# Mutants of a minibinder designed against CbiX

The target is the cobalamin biosynthesis protein CbiX from Motilimonas.

Target sequence: MKALLIAAHGSRNALANEELVNMTRAMVDESMLSQYDEVKAAFLELAQPSIEIAIAELIANGCHELVVLPYFLNSGVHVKKDIPGIIEKVETAYPELNIRLLTHIGASSEMKRLISDTAR

Starting binder sequence: SENLSPRGREIEREFKKKKLAYAAVFLRNLRELEAEKKRKKEKLEEEGGSEEEFEELAAEIGRKVVAIFAAFDRKARPLNAKKRRLMEKAELQ

Computed backbone of the complex, before any changes:
């Protein structure tokens, strides 16, 4: 089983967290992420599931290949340290899981086009 | 799973049951650890904890996360190997 984990910071505002979950579900329903058997949103803080719990749930469901996308605009401490640190701990403790950590979404080569299109 | 022999389907059901049991312990332990982390972090914030004290808490929690994932690996690895061996025998032609 191959999974995508969209990892965000989390917010005390539950509606903000639900926006990410709902967008993720919509992309799956529209077959935009069909290379993945499972897609999950997870949060570093302030919302459920945590990144660790989401990874554990995927492992329990038979995940052997995991792609992690940090859902951040900028490369702050969470992108540079916190998320890589969690991934390293999981890789060390559970080597059966193949994890690929992507660059954060804000560093995408398509970000300039997205800003231009949205600001029309 | 629809293409499995009757013995293969029996093996699949048996190991799914075993996996559910140890996966439940794994997830409960992680959820309990998250509650512990939240409690200790809130207490340290109330007491005006130093940067060093927050770093020590993070290291403690990190070691426990590693231990919980490693304990799951120790349970899962031999069961996965046994399932694989039994399934190979059941699906021979």
């Amino acid at each position: 089983m191959k999974a995508l984990l969209i990892a965000a910071h989390g917010s005390r505002n539950a509606l903000a967290n639900e926006e990410l979950v709902n967008m993720t579900r919509a992309m799956v329903d529209e077959s935009m992420l069909s290379q993945y058997d499972e897609v999950k949103a997870a949060f570093l803080e302030l919302a459920q599931p945590s990144i660790e719990i989401a990874i554990a749930e995927l492992i329990a469901n038979g995940c052997h290949e995991l792609v992690v996308l940090p859902y951040f605009l900028n490369s702050g401490v969470h992108v540079k340290k916190d998320i890589p640190g969690i991934i390293e701990k999981v890789e060390t403790a559970y080597p059966e899981l193949n994890i690929r950590l992507l660059t954060h979404i804000g560093a995408s080569s398509e970000m300039k086009r997205l800003i231009s299109d949205t600001a029309r | 799973s629809e293409n499995l022999s009757p013995r293969g389907r029996e093996i699949e059901r048996e190991f799914k049951k075993k996996k559910l049991a140890y996966a439940a312990v794994f997830l409960r332990n992680l959820r309990e650890l998250e509650a512990e982390k939240k409690r200790k972090k809130e207490k340290l914030e109330e007491e005006g904890g130093s940067e060093e004290e927050f770093e020590e808490l993070a290291a403690e929690i990190g070691r426990k996360v590693v231990a919980i994932f490693a304990a799951f690996d120790r349970k899962a690895r031999p069961l996965n190997a046994k399932k694989r061996r039994l399934m190979e025998k059941a699906e021979l032609q």

All structures and binding effects described here are computed predictions that have not been confirmed by experiment.

## R31F

Arg31, on the binder's first helix, forms a salt bridge with target Glu57. With phenylalanine in its place, the modelled interaction gets much weaker, and the starting sequence remains the working design. The mutant cannot be placed reliably on the target. A rigid, nonpolar ring probably suits this acidic neighbour less well than a flexible, positive side chain.

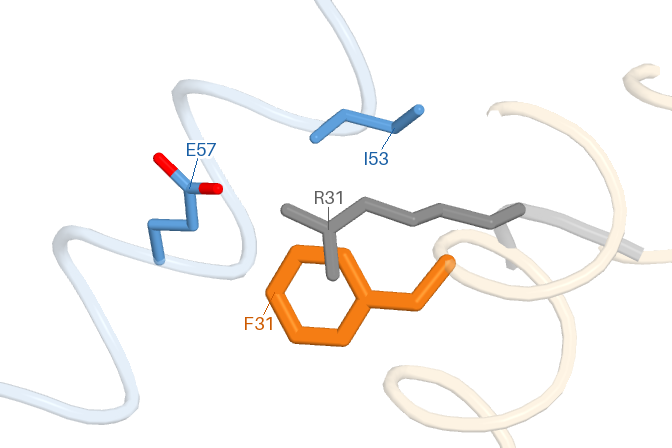
R31F beside target Ile53 and Glu57, with the old side chain in gray, the new one in orange and target residues in blue. In every panel, a dashed line is a polar contact in that particular model; a bond that most other predictions lack is treated as absent in the text.

## A70I

Ala70, on the binder's second helix, only grazes target Ala93. Isoleucine here greatly weakens the modelled interaction and is not kept. No dependable bound arrangement emerges, possibly because the space opposite Ala93 is too tight for isoleucine.

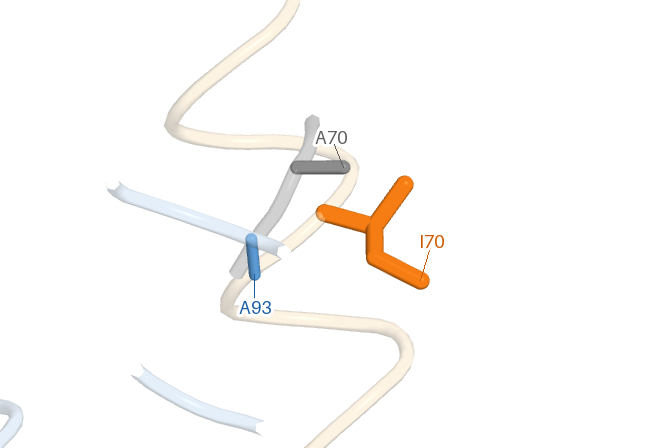
A70I opposite target Ala93.

## F69M

Phe69, on the binder's second helix, rests against a hydrophobic patch formed by target Ile55, Ala56, Ile59 and Val90. The modelled interaction is far weaker with methionine, so phenylalanine stays. The mutant's binding position is uncertain, but a slender, flexible chain plausibly covers this patch less completely than a broad ring.

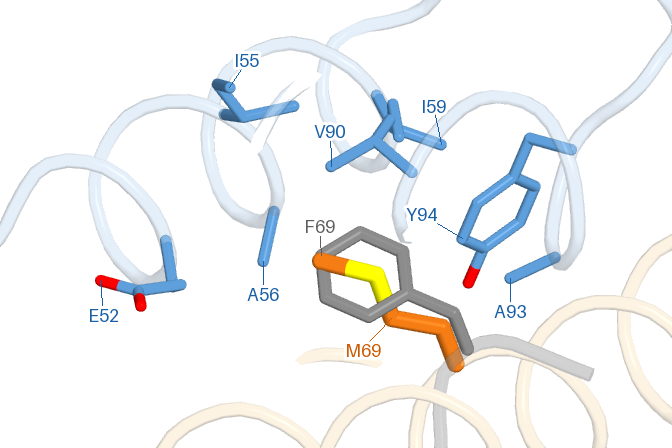
F69M among target residues including Ile55, Ala56, Ile59 and Val90.

## L27I

Leu27, on the binder's first helix, lies against target Ala56 and Glu57. Changing it to isoleucine makes the modelled interaction much stronger, and this mutant becomes the working design.

Ile27 touches the same target residues. Elsewhere, target Glu96 trades its salt bridge with binder Arg77 for one with binder Arg84 and gains a hydrogen bond from binder Asn80. Branching closer to the backbone may seat the helices differently, although the local contacts do not explain the gain.

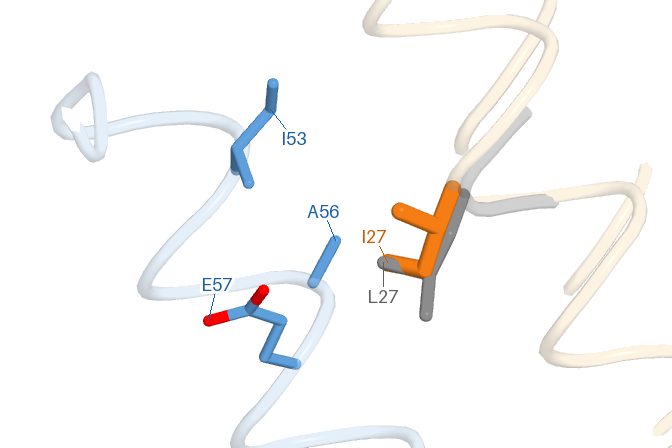
L27I beside target Ile53, Ala56 and Glu57.

## A70W

Tryptophan replaces binder Ala70, which has only marginal contact with target Ala93. The modelled interaction weakens sharply, and alanine is retained. Trp70 does press against Ala93, while the salt bridge to target Glu96 moves from binder Arg84 back to Arg77. The large ring may push the second helix out of position, costing more than the added contact provides.

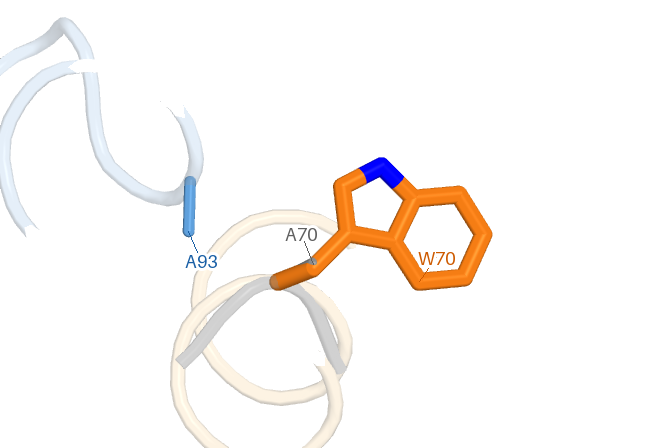
A70W facing target Ala93.

## F26M

In the working design, Phe26 of the first helix contacts target Ala56 and Ile59. Methionine gives a stronger modelled interaction and is carried forward alongside L27I.

Met26 keeps only the Ala56 contact, but binder Leu20 and Ala23 now reach target Ala60. Target Glu96 loses its salt bridge with binder Arg84 and is also no longer close to the like charge of binder Asp73. The slimmer side chain may let the first helix settle closer to the target.

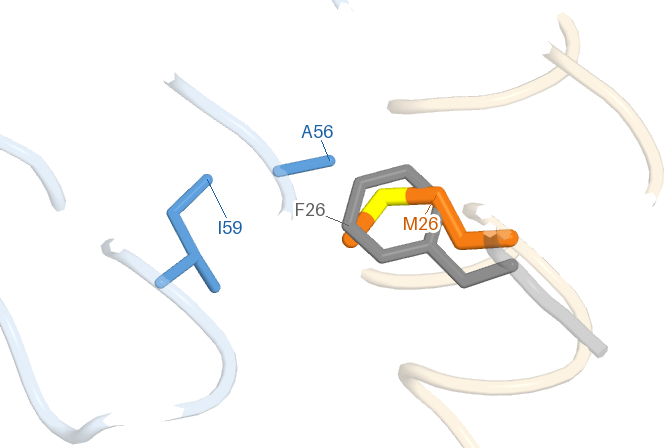
F26M next to target Ala56 and Ile59.

## K19M

Lys19, on the binder's first helix, brushes target His64 and Tyr94. The modelled interaction is essentially unchanged with methionine, which is not adopted. Met19 makes no lasting contact with the target, suggesting that removing the charge achieves little by itself.

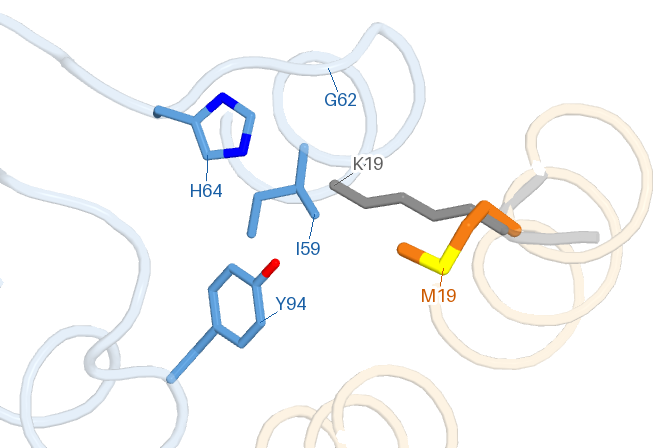
K19M near target Ile59, Gly62, His64 and Tyr94.

## K19F/M87L

This mutant changes binder Lys19, in light contact with target His64 and Tyr94, to phenylalanine, and second-helix Met87, which has no stable target contact, to leucine. Together they strengthen the modelled interaction, and both enter the working design.

Phe19 lies against target Ile59 and Ala60, whereas Leu87 still lacks a consistent partner on the target. The hydrogen bond from binder Asn80 to target Glu96 is lost. Wider hydrophobic coverage is a plausible reason for the gain, but neither mutation is tested alone, so the credit belongs to the pair.

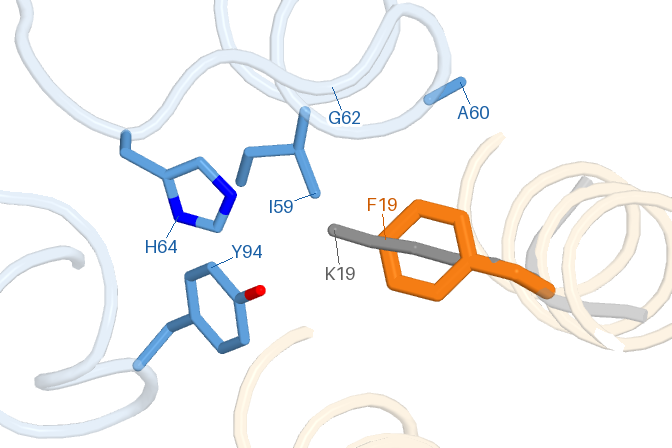
K19F with target residues including Ile59, Ala60, His64 and Tyr94.

## A70T

Binder Ala70, still at the edge of contact with target Ala93, becomes threonine. The modelled interaction holds about level, and the working design keeps alanine. Thr70 touches Ala93 just as lightly. The site seems to tolerate a modest increase in size, unlike the bulk of isoleucine or tryptophan, though those mutants have different backgrounds.

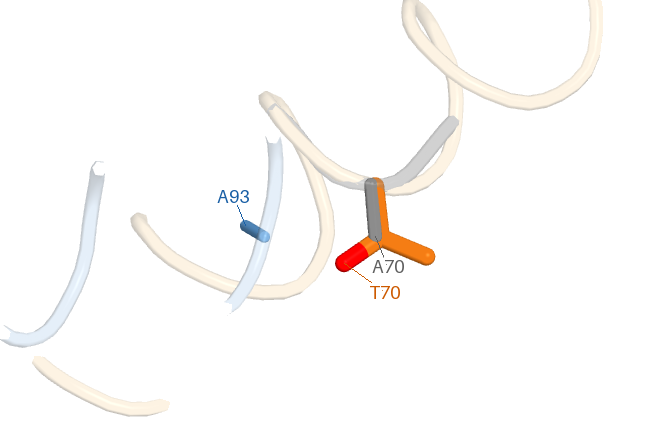
A70T across from target Ala93.

## I27Y

Binder Ile27 sits against target Ala56 and Glu57. Substituting tyrosine leaves the modelled interaction much weaker, so isoleucine stays. Tyr27 contacts target Ile53 and Glu57 but no longer Ala56, and binder Leu20 loses its contact with target Ala60. The ring is probably too large for the close fit of the first helix.

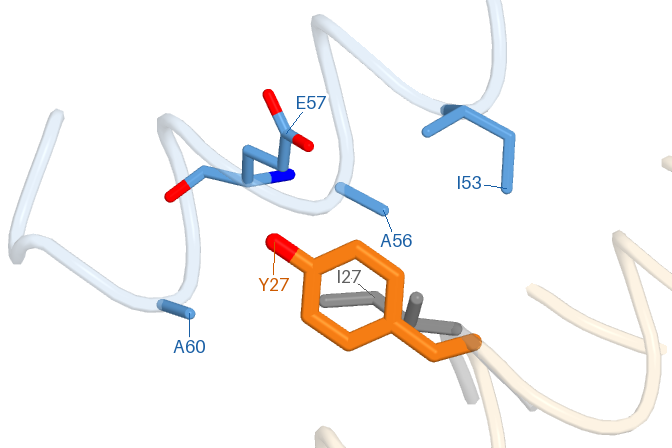
I27Y with target Ile53, Ala56, Glu57 and Ala60.

## L30G/R77E

Glycine replaces the binder's first-helix Leu30, which contacts target Glu52 and Ile53, and glutamate replaces its second-helix Arg77, which skims target Pro95 and Glu96. A far weaker modelled interaction results, and neither mutation is kept.

The mutant has no reliable docked structure. Glycine removes a hydrophobic side chain and tends to destabilize helices, while glutamate puts a negative charge near Glu96. Either or both could account for the loss.

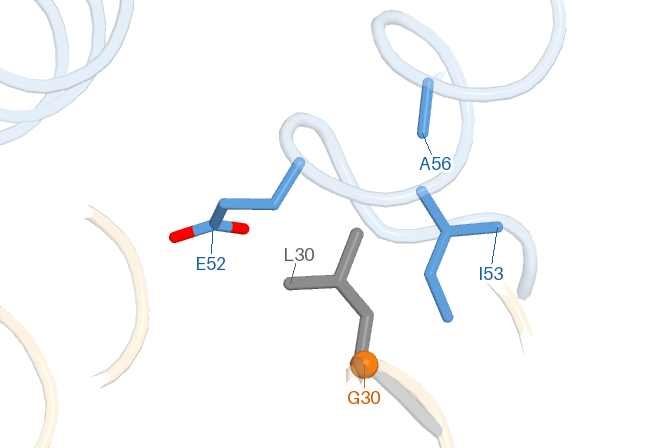
L30G near target Glu52, Ile53 and Ala56, with the mutant superimposed on the earlier design's pose.

## L20I

Leu20, on the binder's first helix, contacts target Ala60. Isoleucine makes no appreciable difference to the modelled interaction and is not carried forward. Ile20 only just reaches Ala60, which suggests that close packing at this position is dispensable.

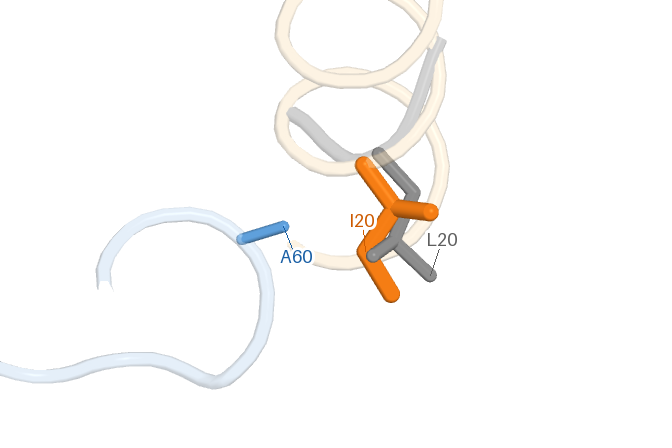
L20I beside target Ala60.

## K41N

Lys41, farther along the binder's first helix, forms a salt bridge with target Glu45. With asparagine the modelled interaction stays about the same, and lysine is retained. The shorter, neutral Asn41 has no persistent target contact. This ion pair with a target loop probably contributes little, as is common for salt bridges exposed to water.

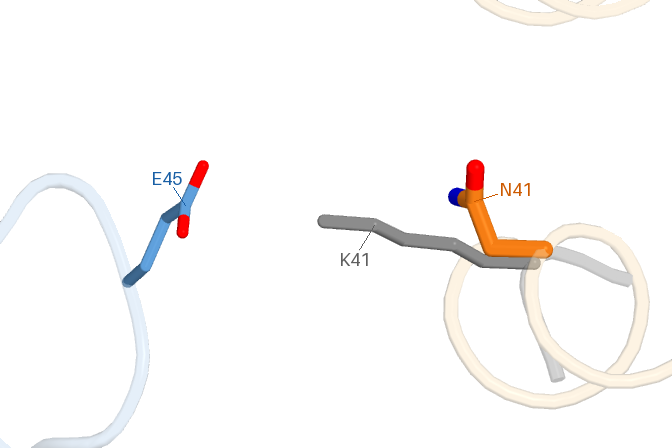
K41N near target Glu45.

## I27H/R77T

Binder Ile27, which meets target Ala56 and Glu57, becomes histidine, while binder Arg77, in glancing contact with target Pro95 and Glu96, becomes threonine. The modelled interaction gets much weaker, and the pair is discarded. The mutant's placement is too uncertain to assign contacts. A polar ring at position 27 may fit poorly, consistent with I27Y, but an effect of R77T cannot be excluded.

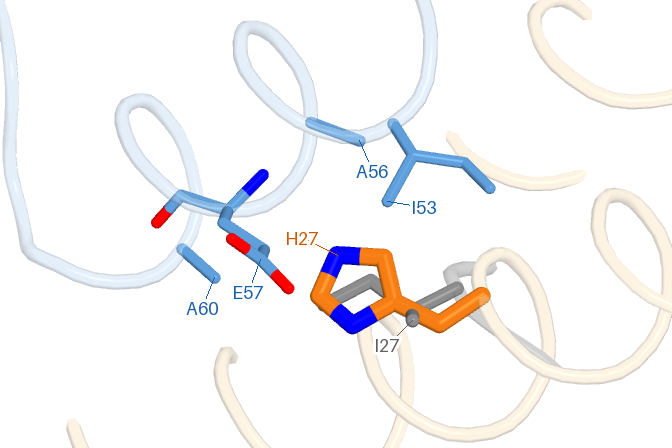
I27H with target Ile53, Ala56, Glu57 and Ala60.

## F72M

Phe72, on the binder's second helix, touches target Ile59 and Tyr94. Methionine yields a comparable modelled interaction and is not adopted. Met72 retains only Tyr94, but binder Met26 now reaches Ile59 and binder Phe69 reaches Tyr94. The salt bridge between binder Lys41 and target Glu45 disappears. Neighbouring side chains appear to compensate for the missing ring.

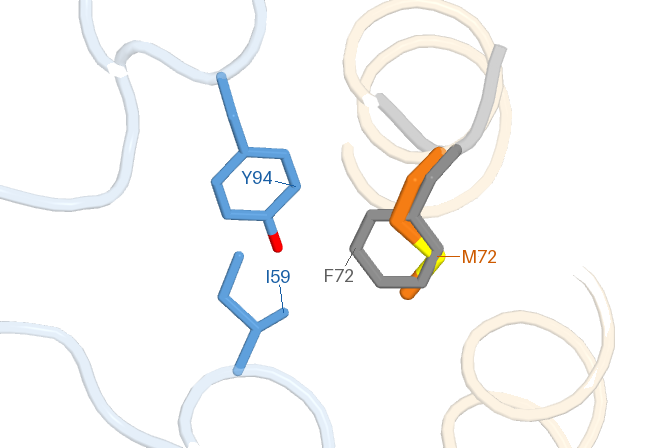
F72M beside target Ile59 and Tyr94.

## R31Y/F69N

Tyrosine replaces binder Arg31, which lies along target Ile53 and pairs with Glu57. Asparagine replaces binder Phe69, which covers target Ile55, Ala56, Ile59 and Val90. The modelled interaction is greatly weakened, and the working design is unchanged.

No trustworthy bound structure is obtained. Both mutations could contribute, given R31F and F69M: one again puts a ring beside an acidic residue, and the other offers a small polar group to a hydrophobic patch.

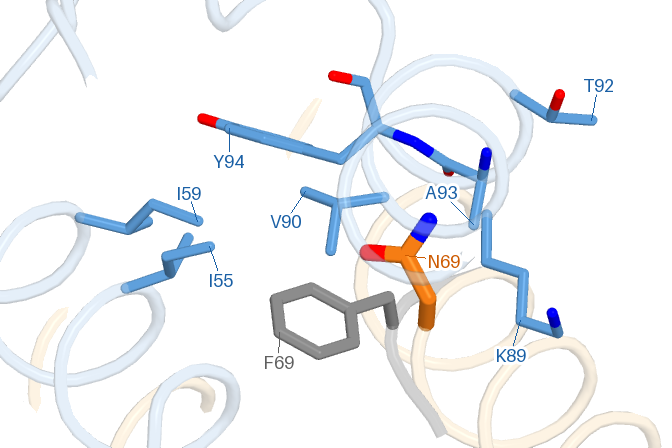
F69N among target residues including Ile55, Ile59, Val90 and Tyr94, with the mutant overlaid on the earlier design's pose.

## F72L

Binder Phe72, in contact with target Ile59 and Tyr94, is changed to leucine. The modelled interaction is neither clearly stronger nor weaker, so phenylalanine remains.

Leu72 keeps the Tyr94 contact, binder Met26 picks up target Ile59, and binder Ala70 settles against target Ala93. Binder Leu30 loses contact with target Glu52, as do binder Arg31 and Glu34 with target Ile53. These shifts may offset one another, and position 72 does not seem to require an aromatic ring.

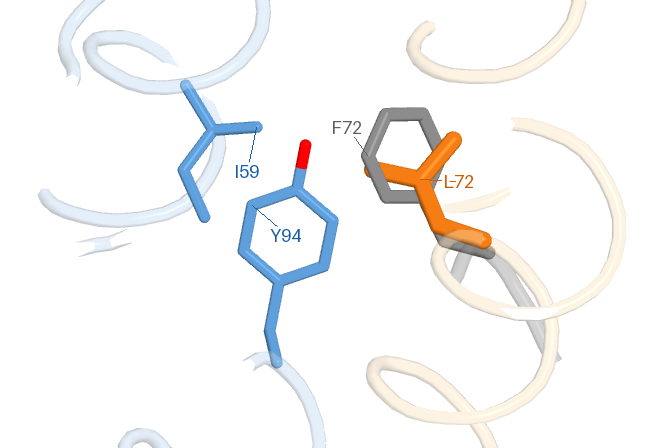
F72L next to target Ile59 and Tyr94.

## R31K

Lysine takes the place of binder Arg31, which contacts target Ile53 and forms the salt bridge with Glu57. Little changes in the strength of the modelled interaction, and arginine is kept. Lys31 maintains the Ile53 contact without the salt bridge. The bridge itself therefore seems dispensable, and the contrast with R31F points to the value of a flexible, positive side chain.

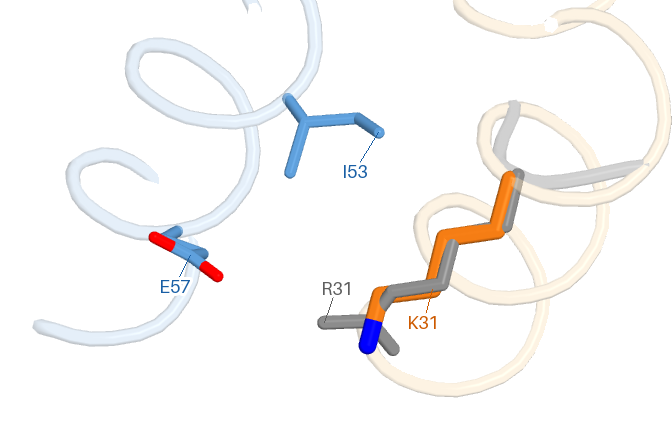
R31K beside target Ile53 and Glu57.

## M26L/D73M

Binder Met26, which rests on target Ala56, becomes leucine, and the binder's second-helix Asp73, which rests on target Tyr94, becomes methionine. The modelled interaction gets weaker, and neither mutation is retained.

Leu26 still meets Ala56, and Met73 extends across target Tyr94, Pro95 and Glu96, but binder Phe69 loses its contact with Ala56. Disturbed packing at the hydrophobic patch may outweigh the added loop contacts, although the effects of the two mutations cannot be separated.

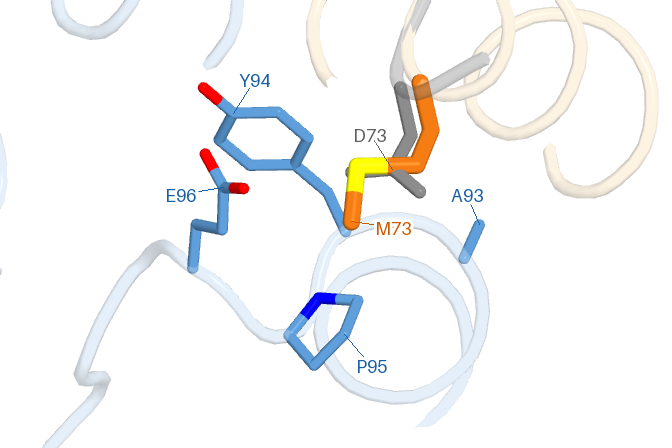
D73M with target Ala93, Tyr94, Pro95 and Glu96.

## The final design: K19F/F26M/L27I/M87L

The best design in the series combines L27I, F26M and K19F/M87L. Its modelled interaction is much stronger than that of the starting binder, and its interface is predicted with confidence.

Final binder sequence: SENLSPRGREIEREFKKKFLAYAAVMIRNLRELEAEKKRKKEKLEEEGGSEEEFEELAAEIGRKVVAIFAAFDRKARPLNAKKRRLLEKAELQ

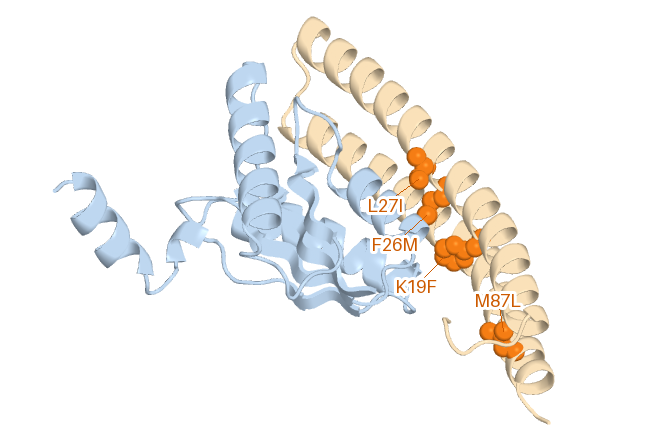
The final complex, with the target in pale blue, the binder in pale orange and side chains that differ from the start as orange spheres.

## What the predictions favor against CbiX

The predictions favor closely fitted hydrophobic side chains over target Ile53, Ile55, Ala56, Ile59, Ala60 and Val90. On the binder, the clearest preferences are the broad ring of Phe69 and the compact, branched Ile27. Flexible methionine is preferred to phenylalanine at position 26. Phe19, favored together with Leu87, extends the coverage of target Ile59 and Ala60. Binder Leu30 also appears worth keeping, though the evidence comes from a double mutant.

Binder position 31 is best served by arginine or lysine, lying along target Ile53 near the acidic Glu57. Position 70 favors a small residue such as alanine or threonine. Other binder sites are more permissive: position 72 accepts phenylalanine, methionine or leucine against target Tyr94, position 20 accepts leucine or isoleucine, and position 41 can do without its salt bridge.

The predictions argue against rings at binder positions 27 and 31, bulk at 70, and giving up the ring at 69. Additional contacts are no guarantee of a stronger modelled interaction, as A70W and M26L/D73M show, and preserving the fit over the target's hydrophobic patch appears to matter more.